# Mutating a minibinder against a Bacillales competence protein

The target was a competence protein from Bacillales.

Target sequence: MEIKRNHIINEKTILFYGVLYKNGEIFTKVMEGDDMFLVAMTPLQFINRSLIKFGSDLKGALNSSKKLLGKNQKKYPIKISSSLDIYLFPTKSIKREDCVWFALNHVKGSRAVGVKYTNVFLNDGHMITIEMKESSFRNKWKDTQDLRDMIIYNTQHSLNILVDHKKGIHIMEVKGKYRCRMPKENKKVQENKNNL

Starting minibinder: DEQALRVRILIFRARMRLGAYQVMADENSDSPKHIRRRRIIEGLEAAIAELQIILANGLPFTDAQEQAYLDFIESADNADDNDDN

Co-folded model of the target and the binder:
């Protein structure tokens, strides 16, 4: 199995989880597109490195998810990139060795297998069985959809900034799009204090 | 060897928790939460070192020892949650 050292989470990344490698090392096993490979770092290092490339870090992403979702939990979904539409959720506490990370866009459905297992259906007919109650999996899946929807809403909706017509640039939101109008002679924009 | 596998699995589980705590740690904080996390990190490091000695030297590994390490590892999962109110 190929071992990668510099891989980054991308839009084709389906899922990944930690595996024990030679000499007690922890690598990340990744399913991506039609490929399976190892990344020579832990799942959290893999996530954090990818987030850094997109201008964030893991601690910040988890704190953002906590604030946006408003839940006290161990299993926060996270945004990797809103522009690439990449959102991940863990199946268990991120500290656990049996935690699987799923990319939201690659999950098509799930079905219970007994009391404590779930079949997760993925793109292109792929499937994985995990040791997790299906209702719990669906809750995390929904939380991730909610996180995505909130971030999309916040990104696409701009304030209607009412500015003195003689002073500045008008930025108006129309159905989640920005429209910028430059006033004649580039007069000053009136500023609002709305940050708490 | 079945005993060696059990010890390697415990090391794996402890290392996963250690890595998570290290990624989340705020090294420049003297808060009570940060102090507790440092204690957990130190305990995990000690457990890993002890288990590595057992593995390397082929020492006996009893069910009681295994349960004690499992209990400690599980306590590390819960110790951080009570302070995130």

All structures and outcomes here are computational predictions, and none was confirmed by experiment.

## The middle of helix 1

Trial 1 made the mutation M16D in the binder's first helix, where methionine rested against the target's I26, P43 and E97. Computed binding went down sharply from the starting baseline. The variant could not be placed reliably, probably because a short, charged aspartate lost nonpolar contact and faced the like charge of E97.

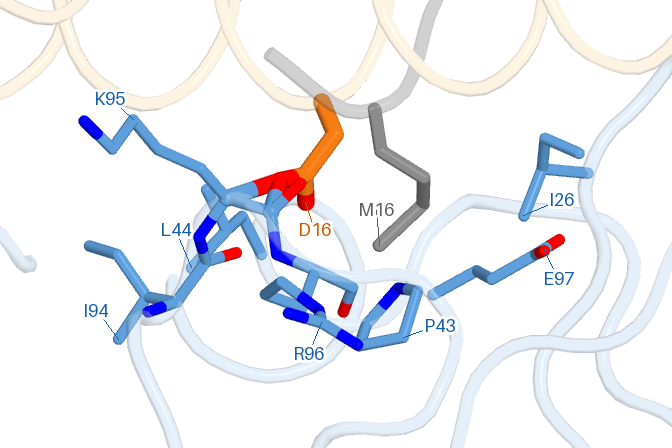
M16D near target I26, P43 and E97, with the old side chain in gray, the new one in orange and target residues in blue. Only one of the repeated predictions is pictured each time, with dashes for its possible hydrogen bonds; the text follows the consensus of the predictions, so the two can differ.

Trial 2 tried M16L against the same three target residues. It ranked worse than the baseline, again without a dependable binding pose. Leucine is hydrophobic too, so the site may need methionine's longer, more flexible chain.

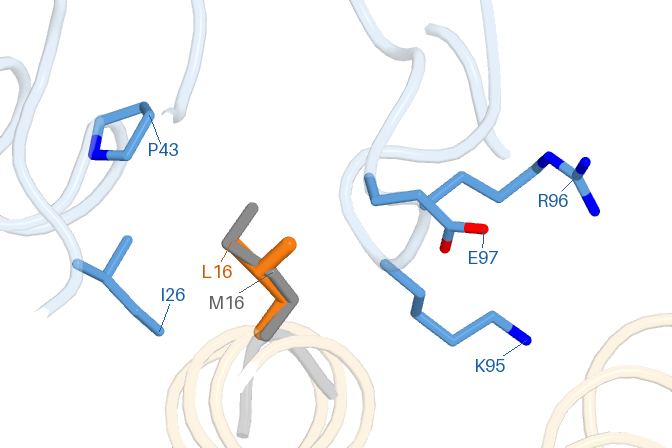
M16L beside target I26, P43 and E97.

In trial 3, R17Q replaced an arginine that lay against target K95 and R96 and formed a salt bridge with E97. The mutation was computed to be unfavorable, and the binder's position became uncertain. Losing the salt bridge likely outweighed any relief from repulsion by R96.

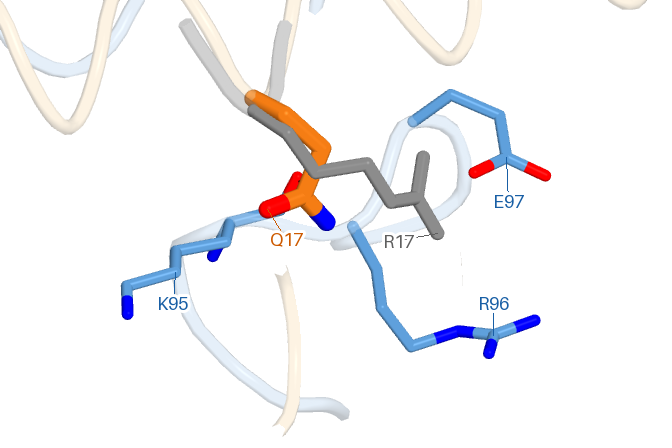
R17Q with target K95, R96 and E97.

Trial 4, A20L, enlarged an alanine that touched target K95. This was expected to reduce affinity greatly. No convincing complex emerged, suggesting that the helix sat too close to the target here to fit a leucine.

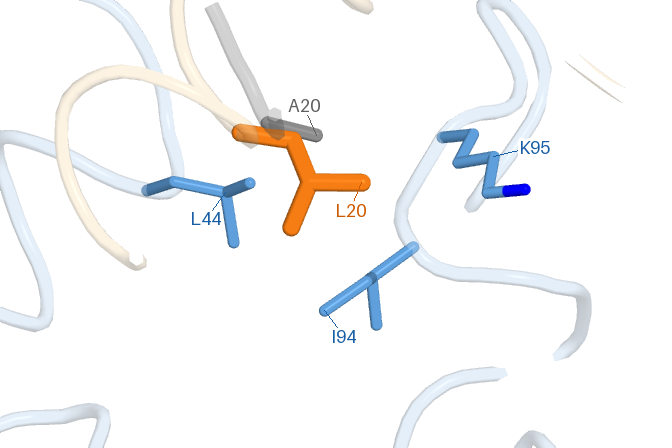
A20L among target L44, I94 and K95.

## The two ends of helix 1

Trial 5 introduced M24E at the end of the helix, where methionine only grazed target K59 and L62. Computed binding went up by a wide margin, and M24E entered the baseline. The glutamate formed a salt bridge with target K66, while farther along the helix binder R8 gained a hydrogen bond to target N23 and binder I11 met target G24. An acid probably suited this lysine-rich surface better than a loosely engaged hydrophobic group.

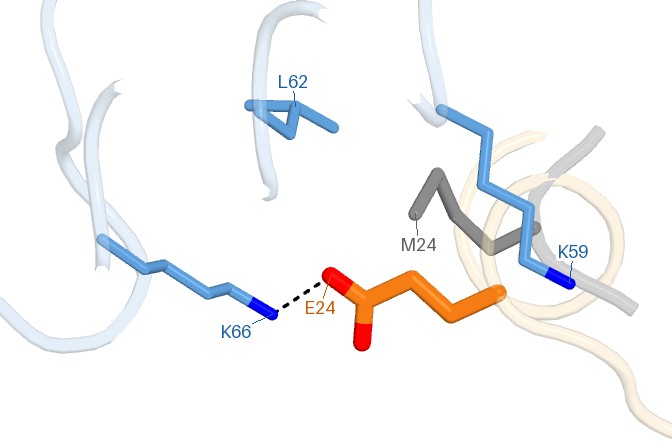
M24E near target K59, L62 and K66.

Trial 6, R8K, changed the arginine that now touched and hydrogen-bonded to target N23. The variant ranked better, making M24E+R8K the baseline. Lysine stayed against N23 without the hydrogen bond, and binder D81 regained a salt bridge to target K74 seen in the starting design. The local contacts did not clearly explain the gain.

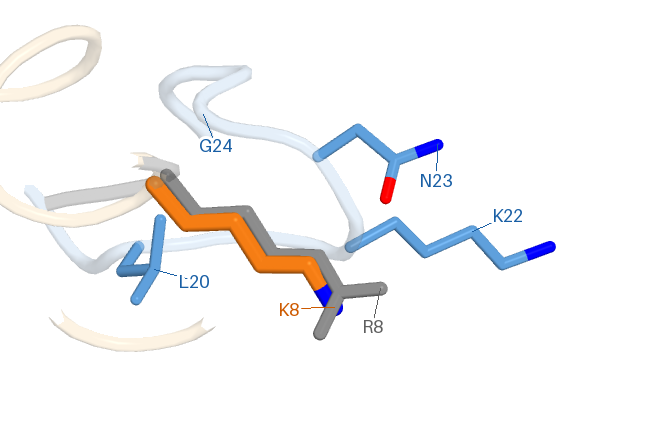
R8K beside target L20, K22, N23 and G24.

## Along the binding face of helix 1

In trial 7, R17E reversed the charge of a residue that, in this baseline, hydrogen-bonded to the backbone of target K95 and paired with E97. It was computed to be strongly unfavorable, and no trustworthy pose remained. Despite the nearby basic residues of the target, E97 seemed to set the charge preference here.

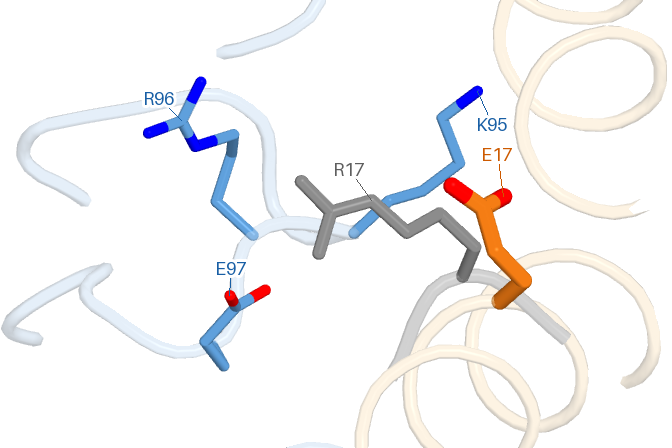
R17E with target K95, R96 and E97.

Trial 8, K8D, put an acid in place of the lysine lying against target N23. It ranked far worse than the baseline. Yet the aspartate touched target L20 and N23 and hydrogen-bonded to the backbones of N23 and G24, and binder R15 gained a bond to the N23 backbone. Those contacts did not explain the loss. One possibility is that stripping water from a carboxylate cost more than the new bonds returned.

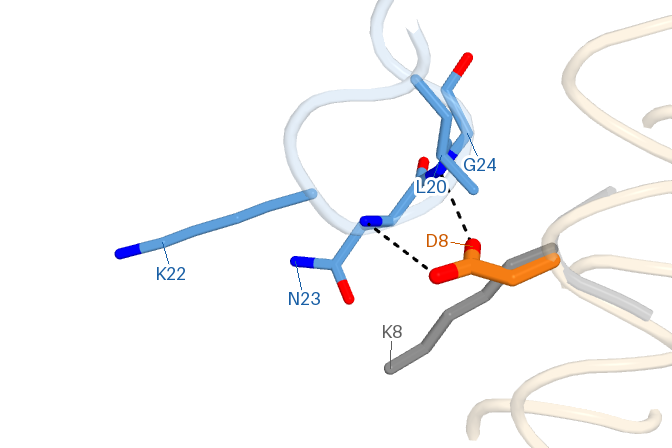
K8D near target L20, K22, N23 and G24.

Trial 9 tested V23I at a valine in contact with target L58. Computed binding was essentially unchanged, so valine stayed. Isoleucine reached target K59 as well as L58, but the extra contact apparently added little.

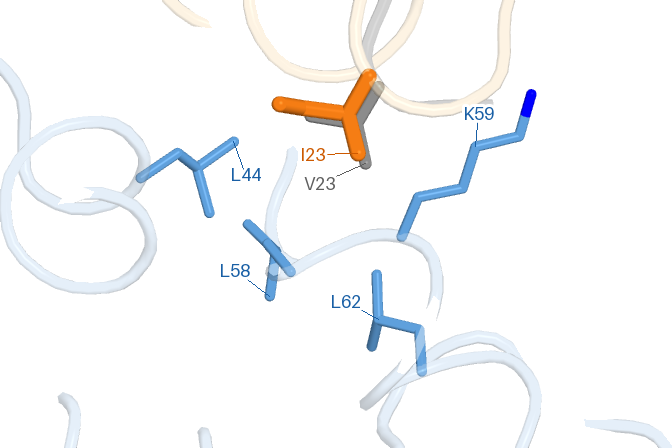
V23I among target L44, L58, K59 and L62.

Trial 10 repeated R17Q on the M24E+R8K baseline, where the arginine engaged target E97 and the K95 backbone. A large reduction in affinity was expected, and the binder had no well-defined placement. As in trial 3, a neutral amide seemed unable to stand in for the longer, charged side chain.

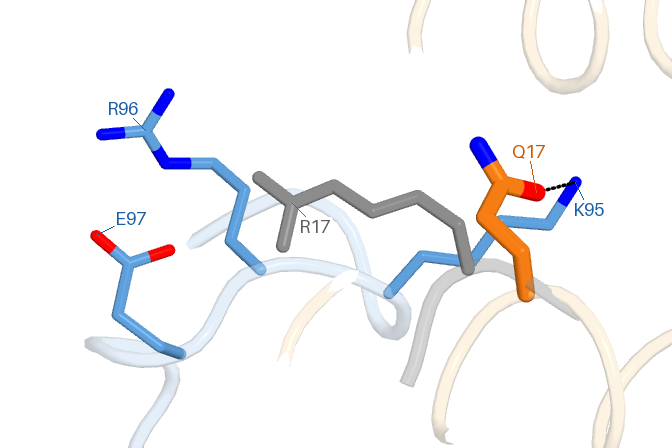
R17Q beside target K95, R96 and E97.

## The contact with the target's strands

In trial 11, F12Y added a hydroxyl to a ring nestled among target G18, V19, L20, G24, I26 and E97. Computed binding went down. Tyrosine kept all those neighbors and added a hydrogen bond to the G18 backbone, which may not have repaid the cost of burying a polar group.

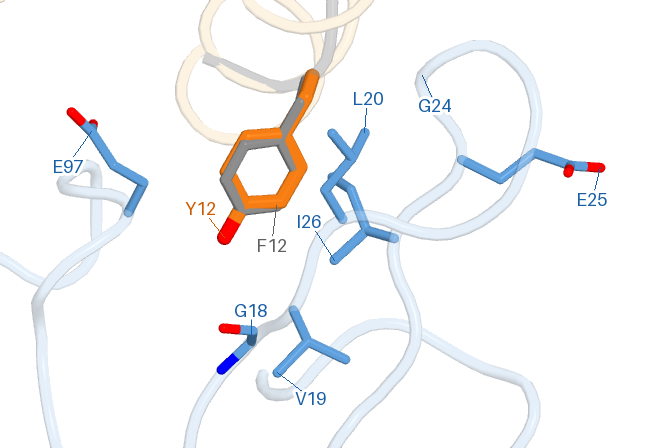
F12Y among target G18, V19, L20, G24, I26 and E97.

## The binder's tail and the target's K95 loop

Trial 12 made D83Y in the binder's tail, where the aspartate had no lasting contact with the target. The variant ranked about level with the baseline and was not kept. Tyrosine found no stable partner either, suggesting that this position lay outside the interface.

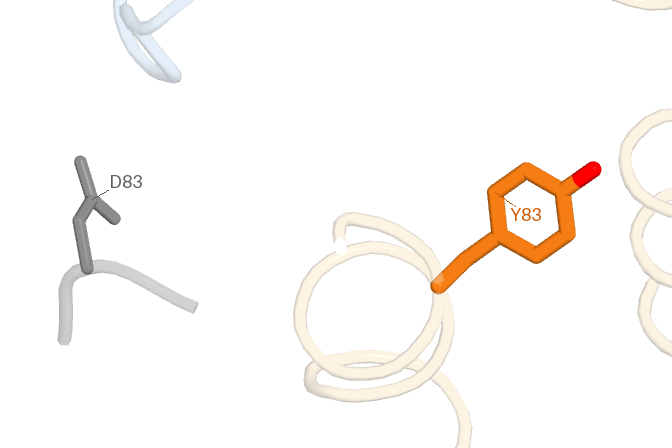
D83Y, with the old binder laid onto the new pose and no target residue near enough to draw.

Trial 13, R17W, swapped the arginine bound to target K95 and E97 for a bulky aromatic residue. It was computed to be highly unfavorable, leaving the complex unresolved. Together with the glutamine and glutamate results, this suggested that neither size nor polarity could replace arginine's positive charge and reach.

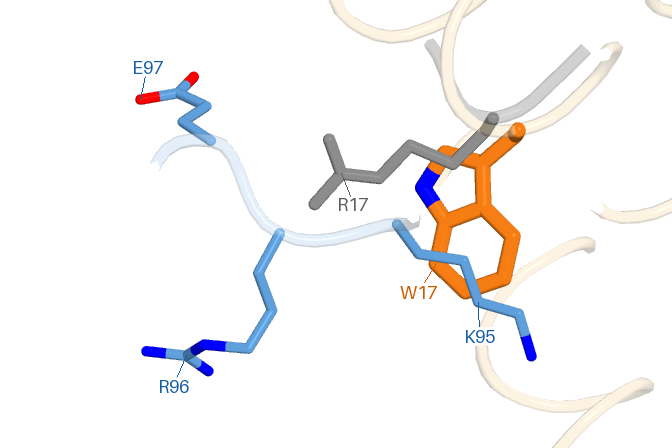
R17W with target K95, R96 and E97.

Trial 14 placed D80Y in helix 3, at an aspartate that only brushed target K74 and K95. Computed binding dropped steeply, and the variant could not be positioned with confidence. The acid may have supplied attraction to those lysines even without close contact, or the ring may have crowded the target loop.

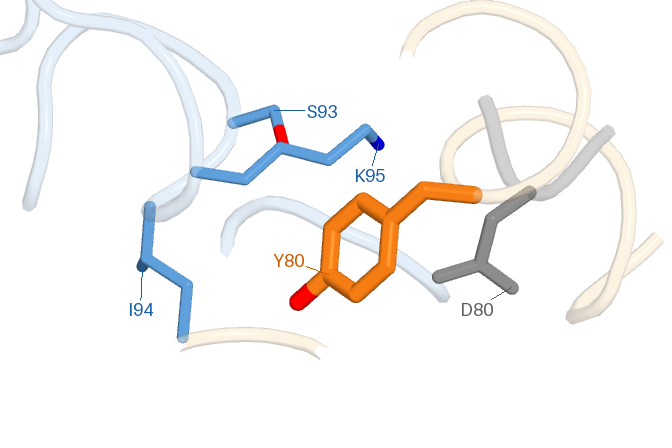
D80Y near target S93, I94 and K95, with the variant laid onto the earlier design's pose.

## Around the target's N23 turn

In trial 15, L55M altered a helix 2 leucine that leaned on target N23. The mutation was expected to reduce affinity. Methionine touched the same residue, so the contacts offered no clear reason.

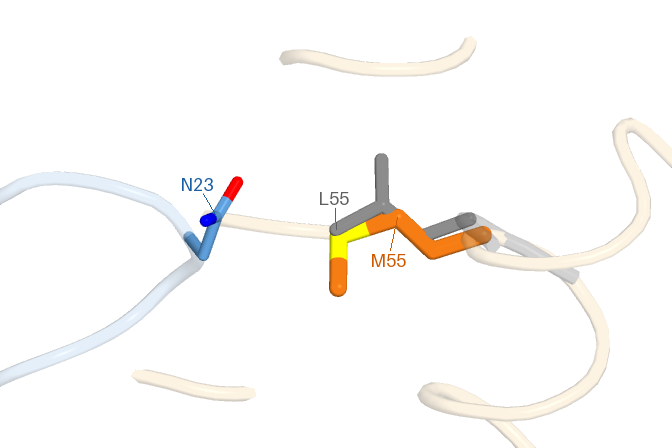
L55M beside target N23.

Trial 16, F12H, put a smaller, more polar ring where phenylalanine spanned target G18 through L20, G24, I26 and E97. It ranked worse than the baseline. The pose shifted, leaving histidine against target G24, E25 and I26. Binder L5, I9 and V23 picked up target N23, L20 and L62, respectively, while binder I11 and R15 lost their hold on target G24. The nonpolar phenyl ring probably helped keep the helix aligned across the strands.

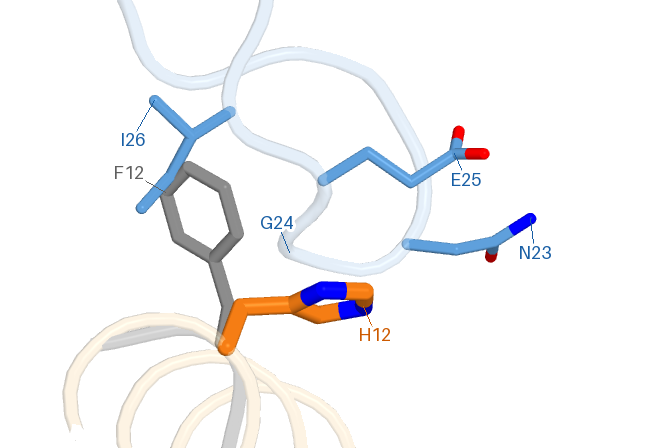
F12H near target N23, G24, E25 and I26, with the old binder laid onto the new pose.

## Helix 1 against the loop and strands

Trial 17, A20G, removed a methyl group that sat against target I94 and K95. It was expected to enhance affinity, and the baseline became M24E+R8K+A20G. Glycine only skimmed target L44, I94 and K95, but binder R17 now made a backbone-to-backbone hydrogen bond with K95, and binder E24 formed a salt bridge to it. Binder R37 also came near that lysine, a possible source of repulsion. Given the A20L result, less bulk here likely let the target loop settle closer, outweighing glycine's usual cost to helix stability.

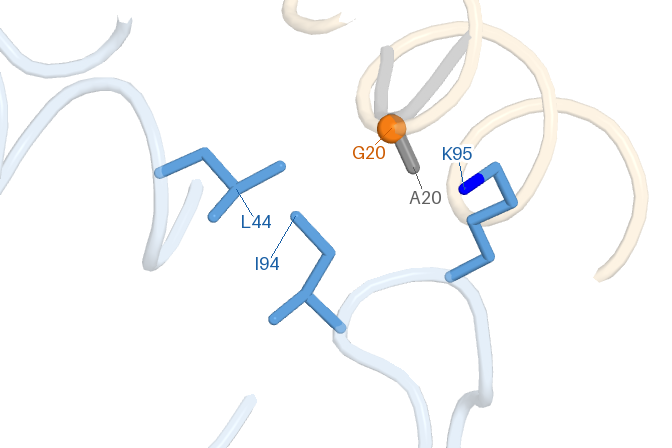
A20G among target L44, I94 and K95.

Trial 18 applied F12Y to this baseline, in which phenylalanine had the same target neighbors as in trial 11. Computed binding held about steady, and phenylalanine was retained. Tyrosine again hydrogen-bonded to the backbone of target G18. Across both backgrounds, that bond seemed at best to offset the cost of burying the hydroxyl.

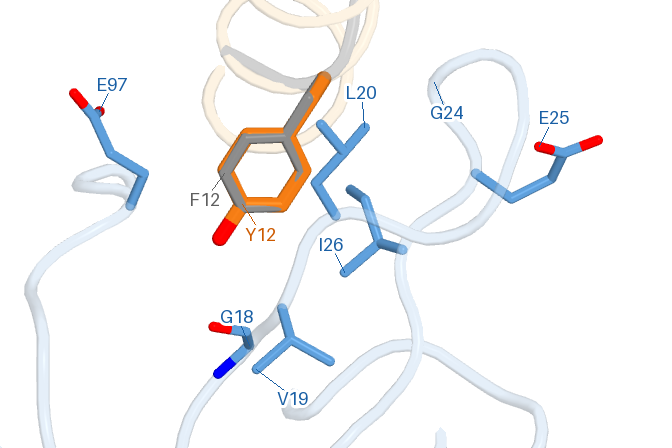
F12Y beside target G18, V19, L20, G24, I26 and E97.

## The interface as a whole

The best design was R8K+A20G+M24E, which ranked far better than the start and had a confidently predicted interface.

Its sequence: DEQALRVKILIFRARMRLGGYQVEADENSDSPKHIRRRRIIEGLEAAIAELQIILANGLPFTDAQEQAYLDFIESADNADDNDDN

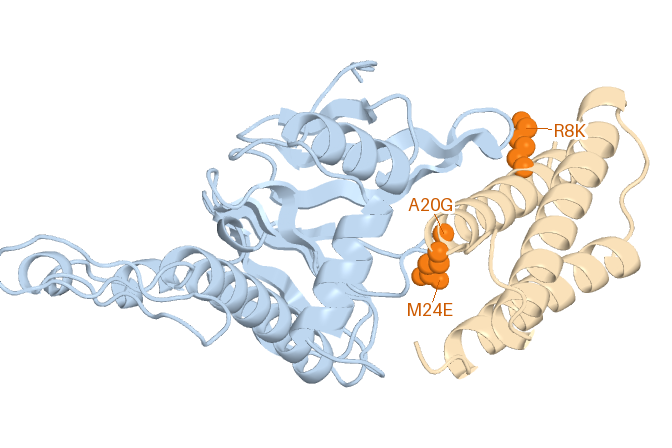
The final complex, with the target in pale blue, the binder in pale orange and side chains that differ from the start as orange spheres.

The predictions favored an interface carried by binder helix 1, with nonpolar side chains facing the target's strands. Phenylalanine suited position 12, against target V19, L20 and I26, and methionine suited position 16. Nearby, binder I11 and R15 contacted target G24, though neither was varied. Lysine was the best residue tried at position 8, and leucine was preferred to methionine at 55.

At the target's K95 loop, the predictions favored a close approach and complementary charges: arginine at binder position 17 for target E97, glycine at 20 to leave room, and acids at 24 and 80. In the best design both acids paired with target K95, and binder D80 also hydrogen-bonded to target S93. The untested binder residues R13 and D77 added salt bridges to target E97 and R96, respectively.

The computed rankings argued against acids at binder positions 8, 16 and 17, against bulky residues at 20 and 80, and against giving up R17. Polar rings at position 12 brought no benefit, and added hydrogen bonds alone were a poor guide to predicted affinity.